# Editing an antibody Fv against bacterioferritin

The target was bacterioferritin, its residues written here without a prefix: MAVTSNHVIYRGYTDSSPYPPIRIQAPNKDYANILMDDLAGPKGEFTAMIMYFYQHNMAGKDSGDYGAVIMRIAIAELHHMDILTAVIRKLGGNPQFRGSSKSNKRYWNANSVSYSQDLCKSLKIALEGENHAIEAYENHIQIIEDPNIKNILTRIVVDEKLHKNYITQMIEKYCT

The starting Fv, its heavy (H:) and light (L:) chains each numbered sequentially, was: VH: EVQLVESGGGLIQPGGSLRLSCAASGLSIKNLDVHWVRQAPGKGLEWVSVLNFQGNAYYADSVKGRFTISRNNSKNTLYLQMNSLRAEDTAIYYCARSFAGRLDSWGQGTLVTVSS VL: DIQMTQSPSSVSASVGDRVTITCRASQGIDNELAWYQQKPGKAPQLLIYAADSLESGVPPRFSGSGSGTDFTLTITSLQPEDFASYYCQQSYNRRRWTFGGGTKVEIK

The predicted pose of the binder on its target:
């Protein structure tokens, strides 16, 4: 971690409610493939986590709390990756960092990340990413019939809405 | 920018009820985490309650069960309903908005006096 | 609840003095600590957040430090407008915020 020192220990921005147990009804590779897109598709959790990590490390002194807030969001995205990986394994998938058969079989690529250093542009890109994540998860909740997986994804969406709210407030503070 | 204005304070007898209002401007109240913080005369600050942007309410033990925080989005106003008031509830009540662990906007406060 | 213990409860100081105020949490709170200044008859104002980050418009003579349980607010050259009460506050428990008892800085 490229903190201003290695002394700062960040906690992820997650809702206070616990994550549901990692359970499934039955192995299902179609469901595993859906979750692979959430994990490491071009707009999935890995892209968000790495992009927020970059934004944190490039944040200037004049950005107020932006650097700290975005890092805490990145840590929450890593928790989501951990959860998704556990579910994918139980479903019979191999959680390699690549999209499902619907997108393509290429490994995740750093070109999925925006490297903007403009505070306002970076915040707007982050907001677009959170909106996309919420929309994607809500669609997958409708498609997947396993109630255990629905509960897990629903809980992740609660975190994404929290992230959206923080980013929206930062846009108002820094971009207007 | 966020601006908060409290009202509804006054003199009330023990056991009575009072509703405080906090009118917000600059943002919709539904997008804010808003707190009540009180200060008894000559004493320090005491956190009372928060209503977060998701609509969840939390309270200090000293007021739990007697106070209710709520909002009216169409009036852009936060409320604190105070029931079963006690002399120790006498304080200036501040409305404050939080962001990322800090109270960065405060109202000027409204005085509540609970006395016979 | 997380108890926040400030010391001293008051300090008498002269203009130009260095003043140090401490705040101790009853458990680890990482860096989730803020400092407030309150002048008589006025609402509190945010000085420092995240233990060591200065709020916009706050003079650079104010600084914060610490992590875990022990935190310090320092005023490096006290000015007439700094005679006020100072409070720390934890947000580690997002459902139950608490303030320290306050420190009154008085002119000597």
């Amino acid at each position: 971690m490229a903190v201003t020192s290695n002394h700062v220990i960040y906690r992820g921005y997650t809702d206070s409610s616990p994550y549901p147990p990692i359970r499934i009804q039955a192995p299902n590779k179609d469901y595993a493939n859906i979750l692979m897109d959430d994990l490491a598709g071009p707009k999935g959790e890995f892209t968000a986590m790495i992009m927020y990590f970059y934004q944190h490390n490039m944040a200037g002194k004049d950005s107020g709390d932006y650097g700290a807030v975005i890092m805490r969001i990145a840590i929450a995205e890593l928790h989501h990756m951990d959860i998704l990986t556990a579910v994918i394994r139980k479903l019979g998938g191999n959680p390699q960092f690549r999209g499902s058969s619907k997108s393509n079989k290429r490994y995740w690529n750093a070109n999925s990340v925006s490297y903007s250093q403009d505070l306002c542009k970076s915040l707007k890109i982050a907001l677009e990413g959170e909106n996309h994540a919420i929309e994607a998860y809500e669609n997958h909740i409708q498609i997947i019939e396993d109630p255990n997986i629905k509960n897990i994804l629903t809980r992740i969406v609660v975190d994404e809405k929290l992230h959206k709210n923080y980013i929206t407030q930062m846009i108002e503070k820094y971009c207007t | 920018e966020v601006q908060l204005v409290e009202s509804g304070g006054g003199l009330i007898q023990p056991g009575g009820s009072l509703r405080l209002s906090c009118a917000a401007s600059g943002l919709s109240i539904k997008n804010l985490d808003v707190h009540w913080v009180r200060q008894a005369p000559g004493k320090g600050l005491e956190w009372v309650s928060v209503l977060n942007f998701q609509g969840n309410a939390y309270y200090a033990d000293s007021v739990k069960g007697r106070f209710t925080i709520s909002r009216n989005n169409s009036k852009n106003t936060l409320y604190l309903q105070m029931n079963s008031l006690r002399a120790e509830d006498t304080a200036i009540y501040y409305c404050a908005r939080s962001f990322a662990g800090r109270l960065d906007s405060w109202g000027q406060g409204t005085l509540v006096t609970v006395s016979s | 609840d997380i108890q926040m213990t400030q010391s001293p409860s008051s300090v008498s100081a002269s203009v130009g003095d260095r003043v140090t105020i401490t705040c101790r949490a009853s458990q680890g709170i990482d860096n989730e600590l803020a400092w407030y200044q309150q002048k008589p008859g006025k609402a509190p104002q945010l000085l420092i957040y995240a233990a060591d980050s200065l709020e916009s418009g706050v003079p650079p003579r104010f600084s914060g430090s610490g992590s875990g349980t022990d935190f310090t607010l320092t005023i490096t050259s006290l000015q007439p407008e700094d005679f006020a009460s100072y409070y720390c506050q934890q947000s580690y428990n997002r459902r139950r915020w608490t303030f320290g008892g306050g420190t009154k800085v008085e002119i000597k």

All structures and binding outcomes here were computed predictions, not assay measurements.

## Design 1: H:N31->H, H:R102->N and L:N31->M

With H:N31->H, H:R102->N and L:N31->M, predicted binding diminished relative to the starting Fv, which remained the reference. Originally, H:N31 made a backbone hydrogen bond to Q169, H:R102 formed a salt bridge with D65, and L:N31 grazed V8. The mutant could not be placed reliably. Removing the bridging charge was a plausible cost, but no edit could be singled out.

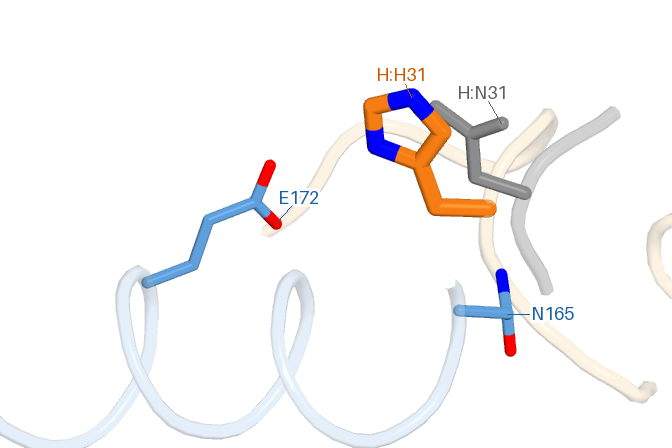
H:N31->H near N165 and E172, with the old side chain gray, the new one orange and target residues blue. The close-ups each come from a single predicted structure, whose polar contacts are dashed; a bond that most other predictions lack is treated as absent in the text.

## Design 2: L:D30->L

L:D30->L made the Fv a far stronger predicted binder, and this design became the reference. Leucine, like aspartate, only brushed I9 and R11, so local contacts hardly explained the gain, though a nonpolar side chain may have suited I9 better. Elsewhere, L:R94 gained a hydrogen bond to the G12 backbone and L:R95 to S16, while L:Y49 lost its bond to the D65 backbone.

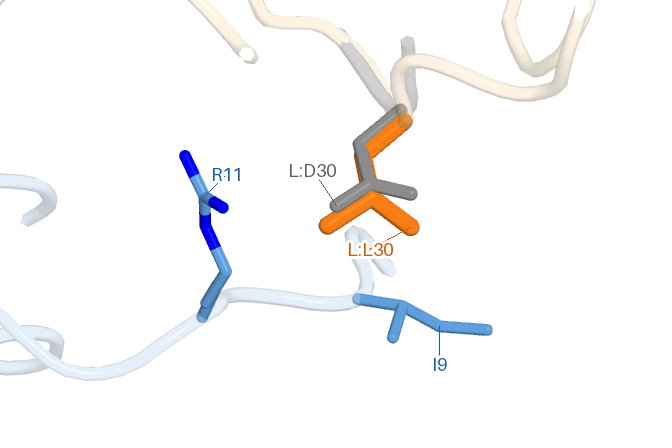
L:D30->L beside I9 and R11.

## Design 3: L:N31->I

The effect of L:N31->I was a reduction in predicted binding, and the reference stood. Asparagine had only grazed V8, whereas isoleucine rested against V8 and Y10. However, L:R94 lost its packing against Y13, suggesting that the new contact disturbed the fit farther along this target loop.

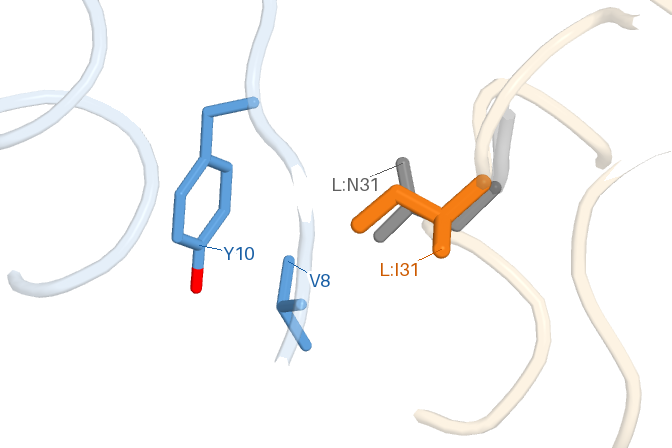
L:N31->I beside V8 and Y10.

## Design 4: H:R97->D

In the H:R97->D mutant, predicted binding fell sharply, and the edit was dropped. Arginine in CDR-H3 had hydrogen-bonded to Q169; aspartate held no lasting target contact. It was probably too short to reach, and the reversed charge may also have unsettled the loop.

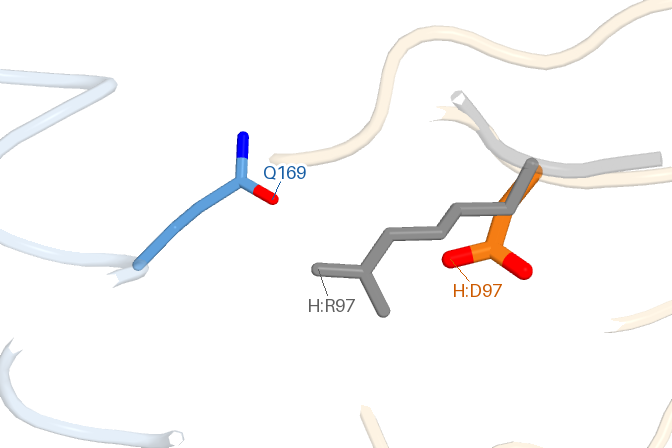
H:R97->D with Q169.

## Design 5: L:R95->K

L:R95->K left predicted affinity about equal to the reference and was not kept. Lysine lost arginine's hydrogen bond and packing with S16, and the pose shifted. H:L27 and H:S28 engaged E172, and H:R102 escaped the like-charged K173, while the L:E32 salt bridge to R72 and L:Y49 packing against D65 disappeared. These changes may have roughly cancelled.

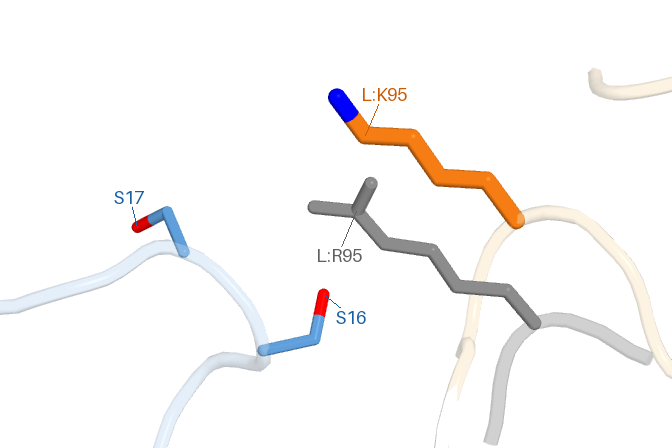
L:R95->K with S16 and S17.

## Design 6: L:R94->E

The effect of L:R94->E on predicted binding was an improvement, giving a new reference. This CDR-L3 arginine had hydrogen-bonded to the G12 and T14 backbones and leaned on Y13, but sat near the positive R11 and R72. Glutamate instead formed a salt bridge with R11, and H:A100 settled against Y166. Turning repulsion into attraction apparently outweighed the lost bonds.

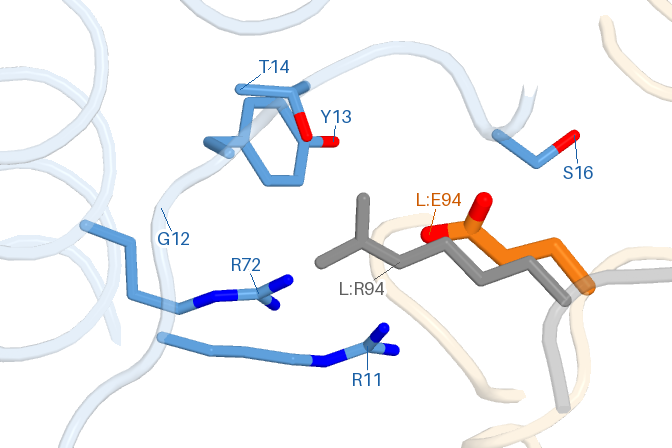
L:R94->E among R11, G12, Y13, T14, S16 and R72.

## Design 7: H:L32->T

With H:L32->T, modelled binding diminished, so leucine stayed. Both side chains merely skimmed Q169, and the contacts did not explain the loss.

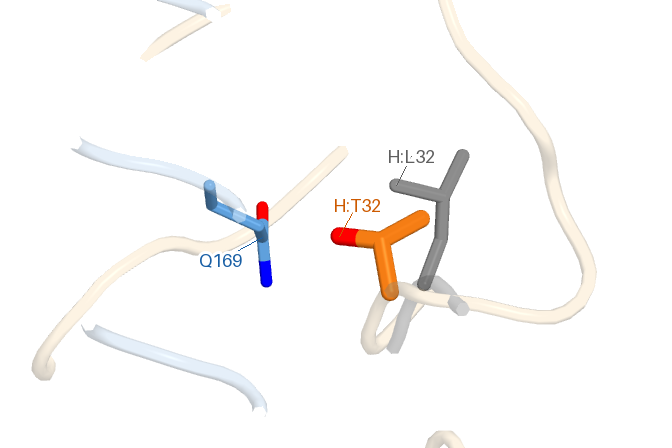
H:L32->T near Q169.

## Design 8: H:F53->W, H:F99->L and L:E32->Q

Together, H:F53->W, H:F99->L and L:E32->Q made a far weaker predicted binder and were discarded. In the reference, H:F53 lay against K161, L162 and N165, H:F99 covered Y166, Q169 and M170, and L:E32 formed salt bridges with R11 and R72. No trustworthy pose emerged for the mutant. Added bulk, a lost ring and a neutralized charge could each have contributed.

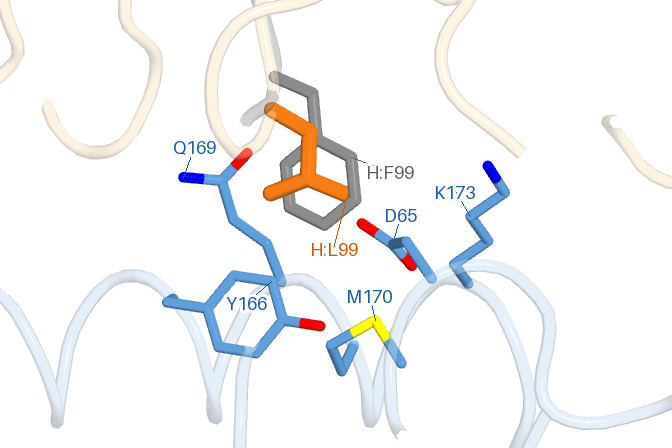
H:F99->L with D65, Y166, Q169, M170 and K173.

## Design 9: H:L27->I, H:N31->L and H:A100->V

The joint effect of H:L27->I, H:N31->L and H:A100->V was better predicted binding, and all three entered the reference. Valine extended alanine's contact with Y166 to Y13 and V69, plausibly filling a hydrophobic recess. H:L31 kept a backbone hydrogen bond to N165 and added another to Q169, while H:I27 stayed peripheral, near Q169 and E172. L:Y49 lost its packing against D65. This design alone could not apportion credit.

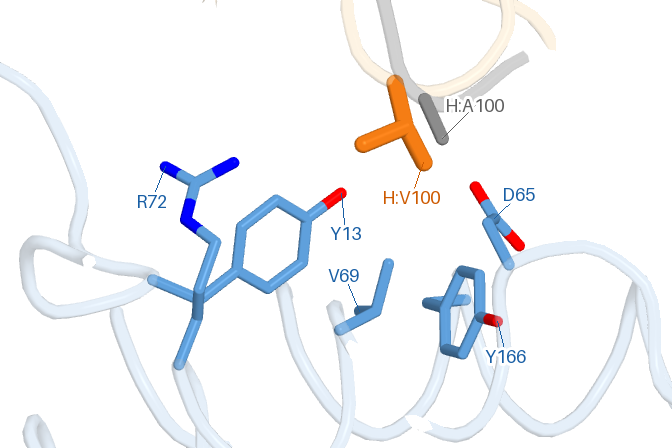
H:A100->V among Y13, D65, V69, R72 and Y166.

## Design 10: H:L31->N

In the H:L31->N revertant, predicted binding was essentially preserved, and the reference kept leucine. The backbone bond to N165 survived, while that to Q169 went at little apparent cost. The preceding gain therefore probably came from the other edits, with the contacts pointing toward H:V100.

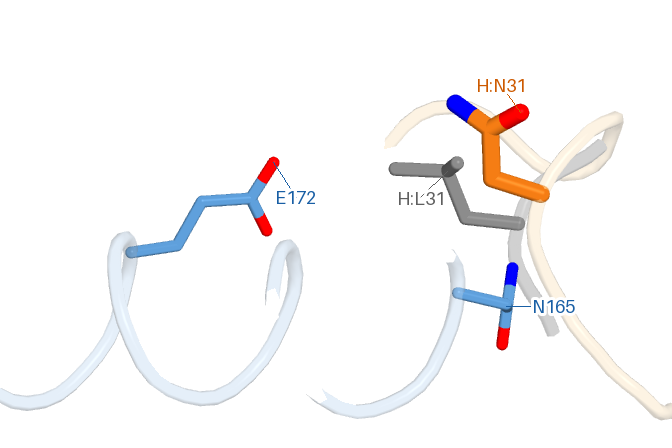
H:L31->N near N165 and E172.

## Design 11: H:F53->L

H:F53->L rendered the Fv a much weaker predicted binder than the reference and was dropped. The CDR-H2 ring had spanned K161, L162 and N165; leucine reached only L162. H:Q54 picked up V158, but H:L31 lost its backbone bond to Q169 and H:F99 its packing against M170. The broad, flat ring seemed to seat the heavy chain along this helix.

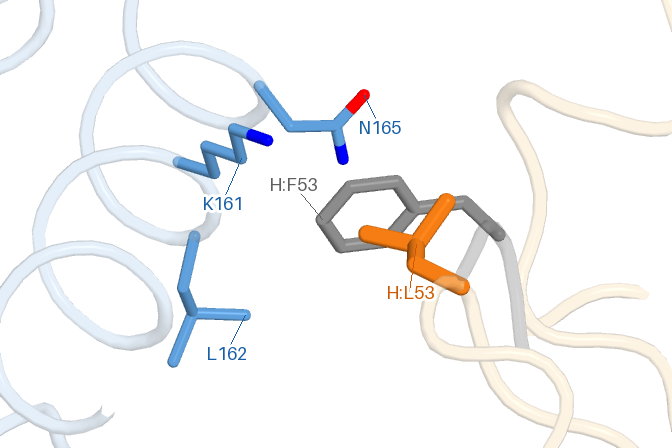
H:F53->L beside K161, L162 and N165.

## Design 12: H:I27->E, H:R102->N and L:E94->H

The effect of H:I27->E, H:R102->N and L:E94->H was a large reduction in predicted binding, leaving the reference unchanged. The mutant had no dependable pose. The edits removed the charges that had paired H:R102 with D65 and L:E94 with R11, and put an acid where H:I27 had brushed E172. Any of these could have hurt.

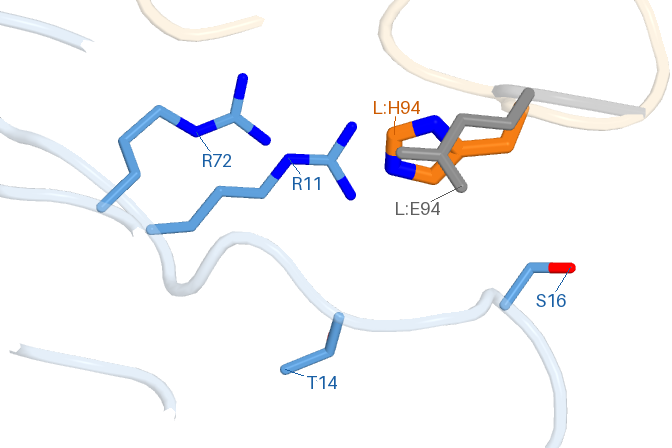
L:E94->H, laid onto the reference pose, with R11, T14, S16 and R72.

## Design 13: L:N93->D

With L:N93->D, computed binding stayed about the same, and the edit was not retained. Neither residue held a steady contact with the target, which likely explained the tolerance.

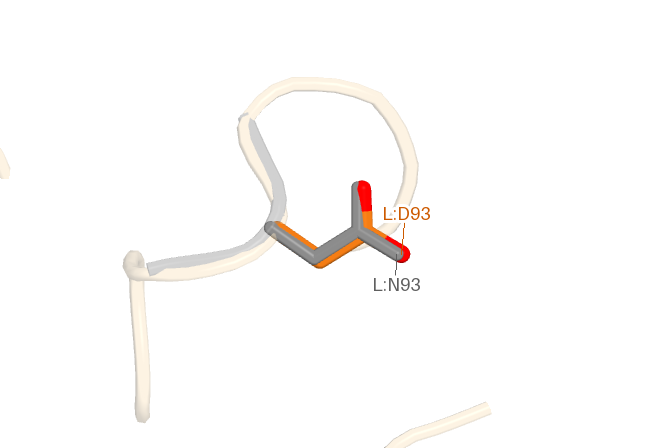
L:N93->D, with no target residue close enough to draw.

## Design 14: H:F53->L, L:N31->S and L:E32->D

H:F53->L, L:N31->S and L:E32->D left predicted affinity far below the reference and were discarded. In a shifted pose, H:L53 met N165 and T168, abandoning K161 and L162. L:S31 lost asparagine's slight contact with V8, and the shorter L:D32 bridged R72 but no longer R11. H:D33 gained hydrogen bonds to N165 and Q169, and H:I27 pressed against E172, but H:L31 and H:R97 lost their bonds to that helix. H:F53->L had been very costly alone, so the light-chain contribution remained uncertain.

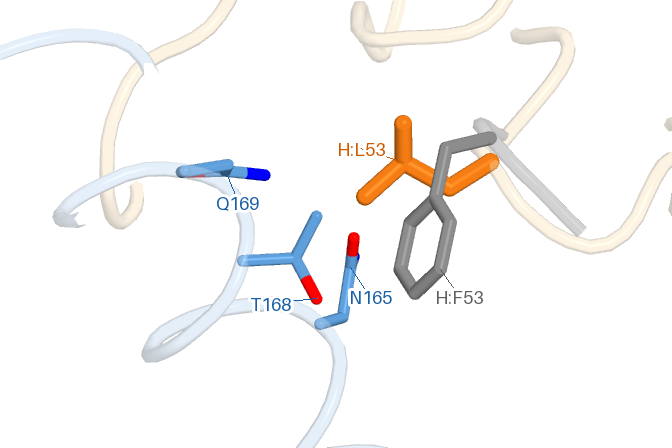
H:F53->L with N165, T168 and Q169, the old binder laid onto the new pose.

## Design 15: H:F99->E

The effect of H:F99->E was a steep drop in predicted binding, and phenylalanine stayed. Its ring had rested on Y166, Q169 and M170, whereas the mutant could not be positioned with confidence. Burying a carboxylate against this largely nonpolar patch was probably unfavorable.

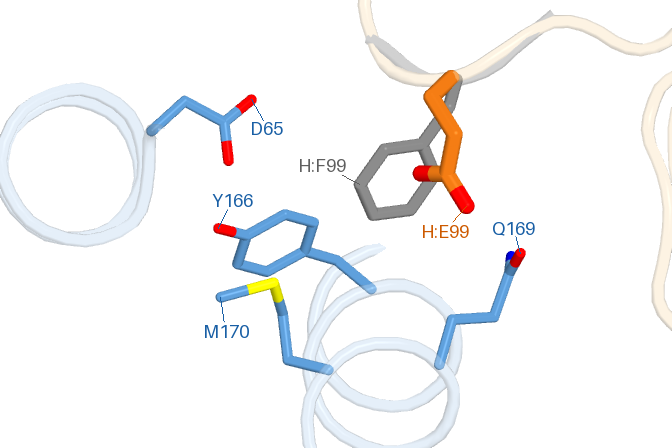
H:F99->E, laid onto the reference pose, with D65, Y166, Q169 and M170.

## Design 16: L:N31->D, L:S91->T and L:R95->E

With L:N31->D, L:S91->T and L:R95->E, predicted binding diminished greatly, and the reference stood. L:D31 no longer grazed V8, L:T91 skimmed R11 as serine had, and L:E95 kept the hydrogen bond to S16 without arginine's packing. L:L30 also lost its packing against I9, and L:E32 its bridge to R72. Extra acids may have disturbed already acidic loops, though the edits were not separated.

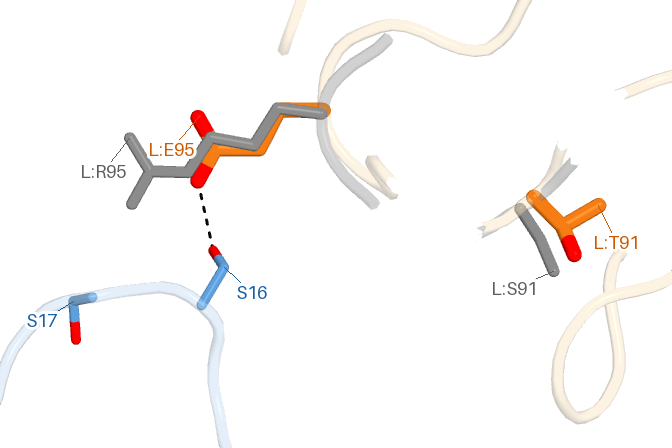
L:R95->E and L:S91->T with S16 and S17.

## What the predictions favored

Design 9 was the best overall, with far better predicted binding than the start. It carried H:L27->I, H:N31->L, H:A100->V, L:D30->L and L:R94->E, and its interface was modelled with confidence.

Its sequence was: VH: EVQLVESGGGLIQPGGSLRLSCAASGISIKLLDVHWVRQAPGKGLEWVSVLNFQGNAYYADSVKGRFTISRNNSKNTLYLQMNSLRAEDTAIYYCARSFVGRLDSWGQGTLVTVSS VL: DIQMTQSPSSVSASVGDRVTITCRASQGILNELAWYQQKPGKAPQLLIYAADSLESGVPPRFSGSGSGTDFTLTITSLQPEDFASYYCQQSYNERRWTFGGGTKVEIK

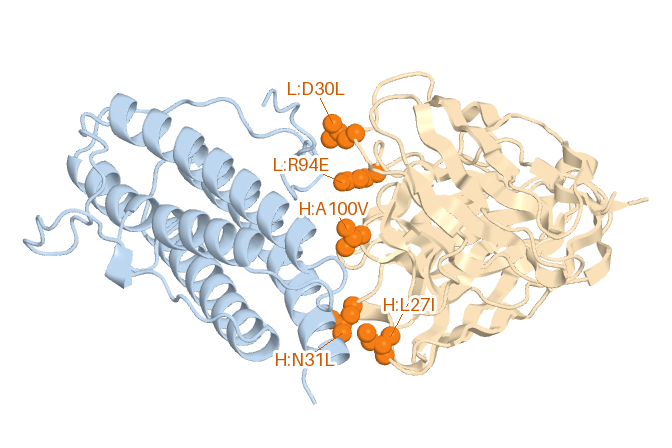
The whole final complex, with the target pale blue, the binder pale orange and side chains differing from the start as orange spheres.

Against the target's helices, the predictions favored phenylalanines at H:53 and H:99 and probably a compact hydrophobic residue such as valine at H:100, between Y13, V69 and Y166. Arginines flanked this patch: H:R97 reached Q169, and H:R102 paired with D65, although the latter was never edited alone. H:31 bonded through its backbone and accepted leucine or asparagine.

On the light chain, they favored leucine at L:30 beside I9 and R11, and glutamate at L:94 facing R11. L:E32 bridged R11 and R72, and the unedited L:Y92 also held R11. L:R95 engaged S16, though lysine was tolerated there.

The changes to avoid were shrinking H:F53, putting an acid at H:97 or H:99, and placing a positive charge at L:94, with L:N31->I and H:L32->T carrying smaller predicted costs. Negative charge was no general remedy: it appeared to help where it directly met a target arginine.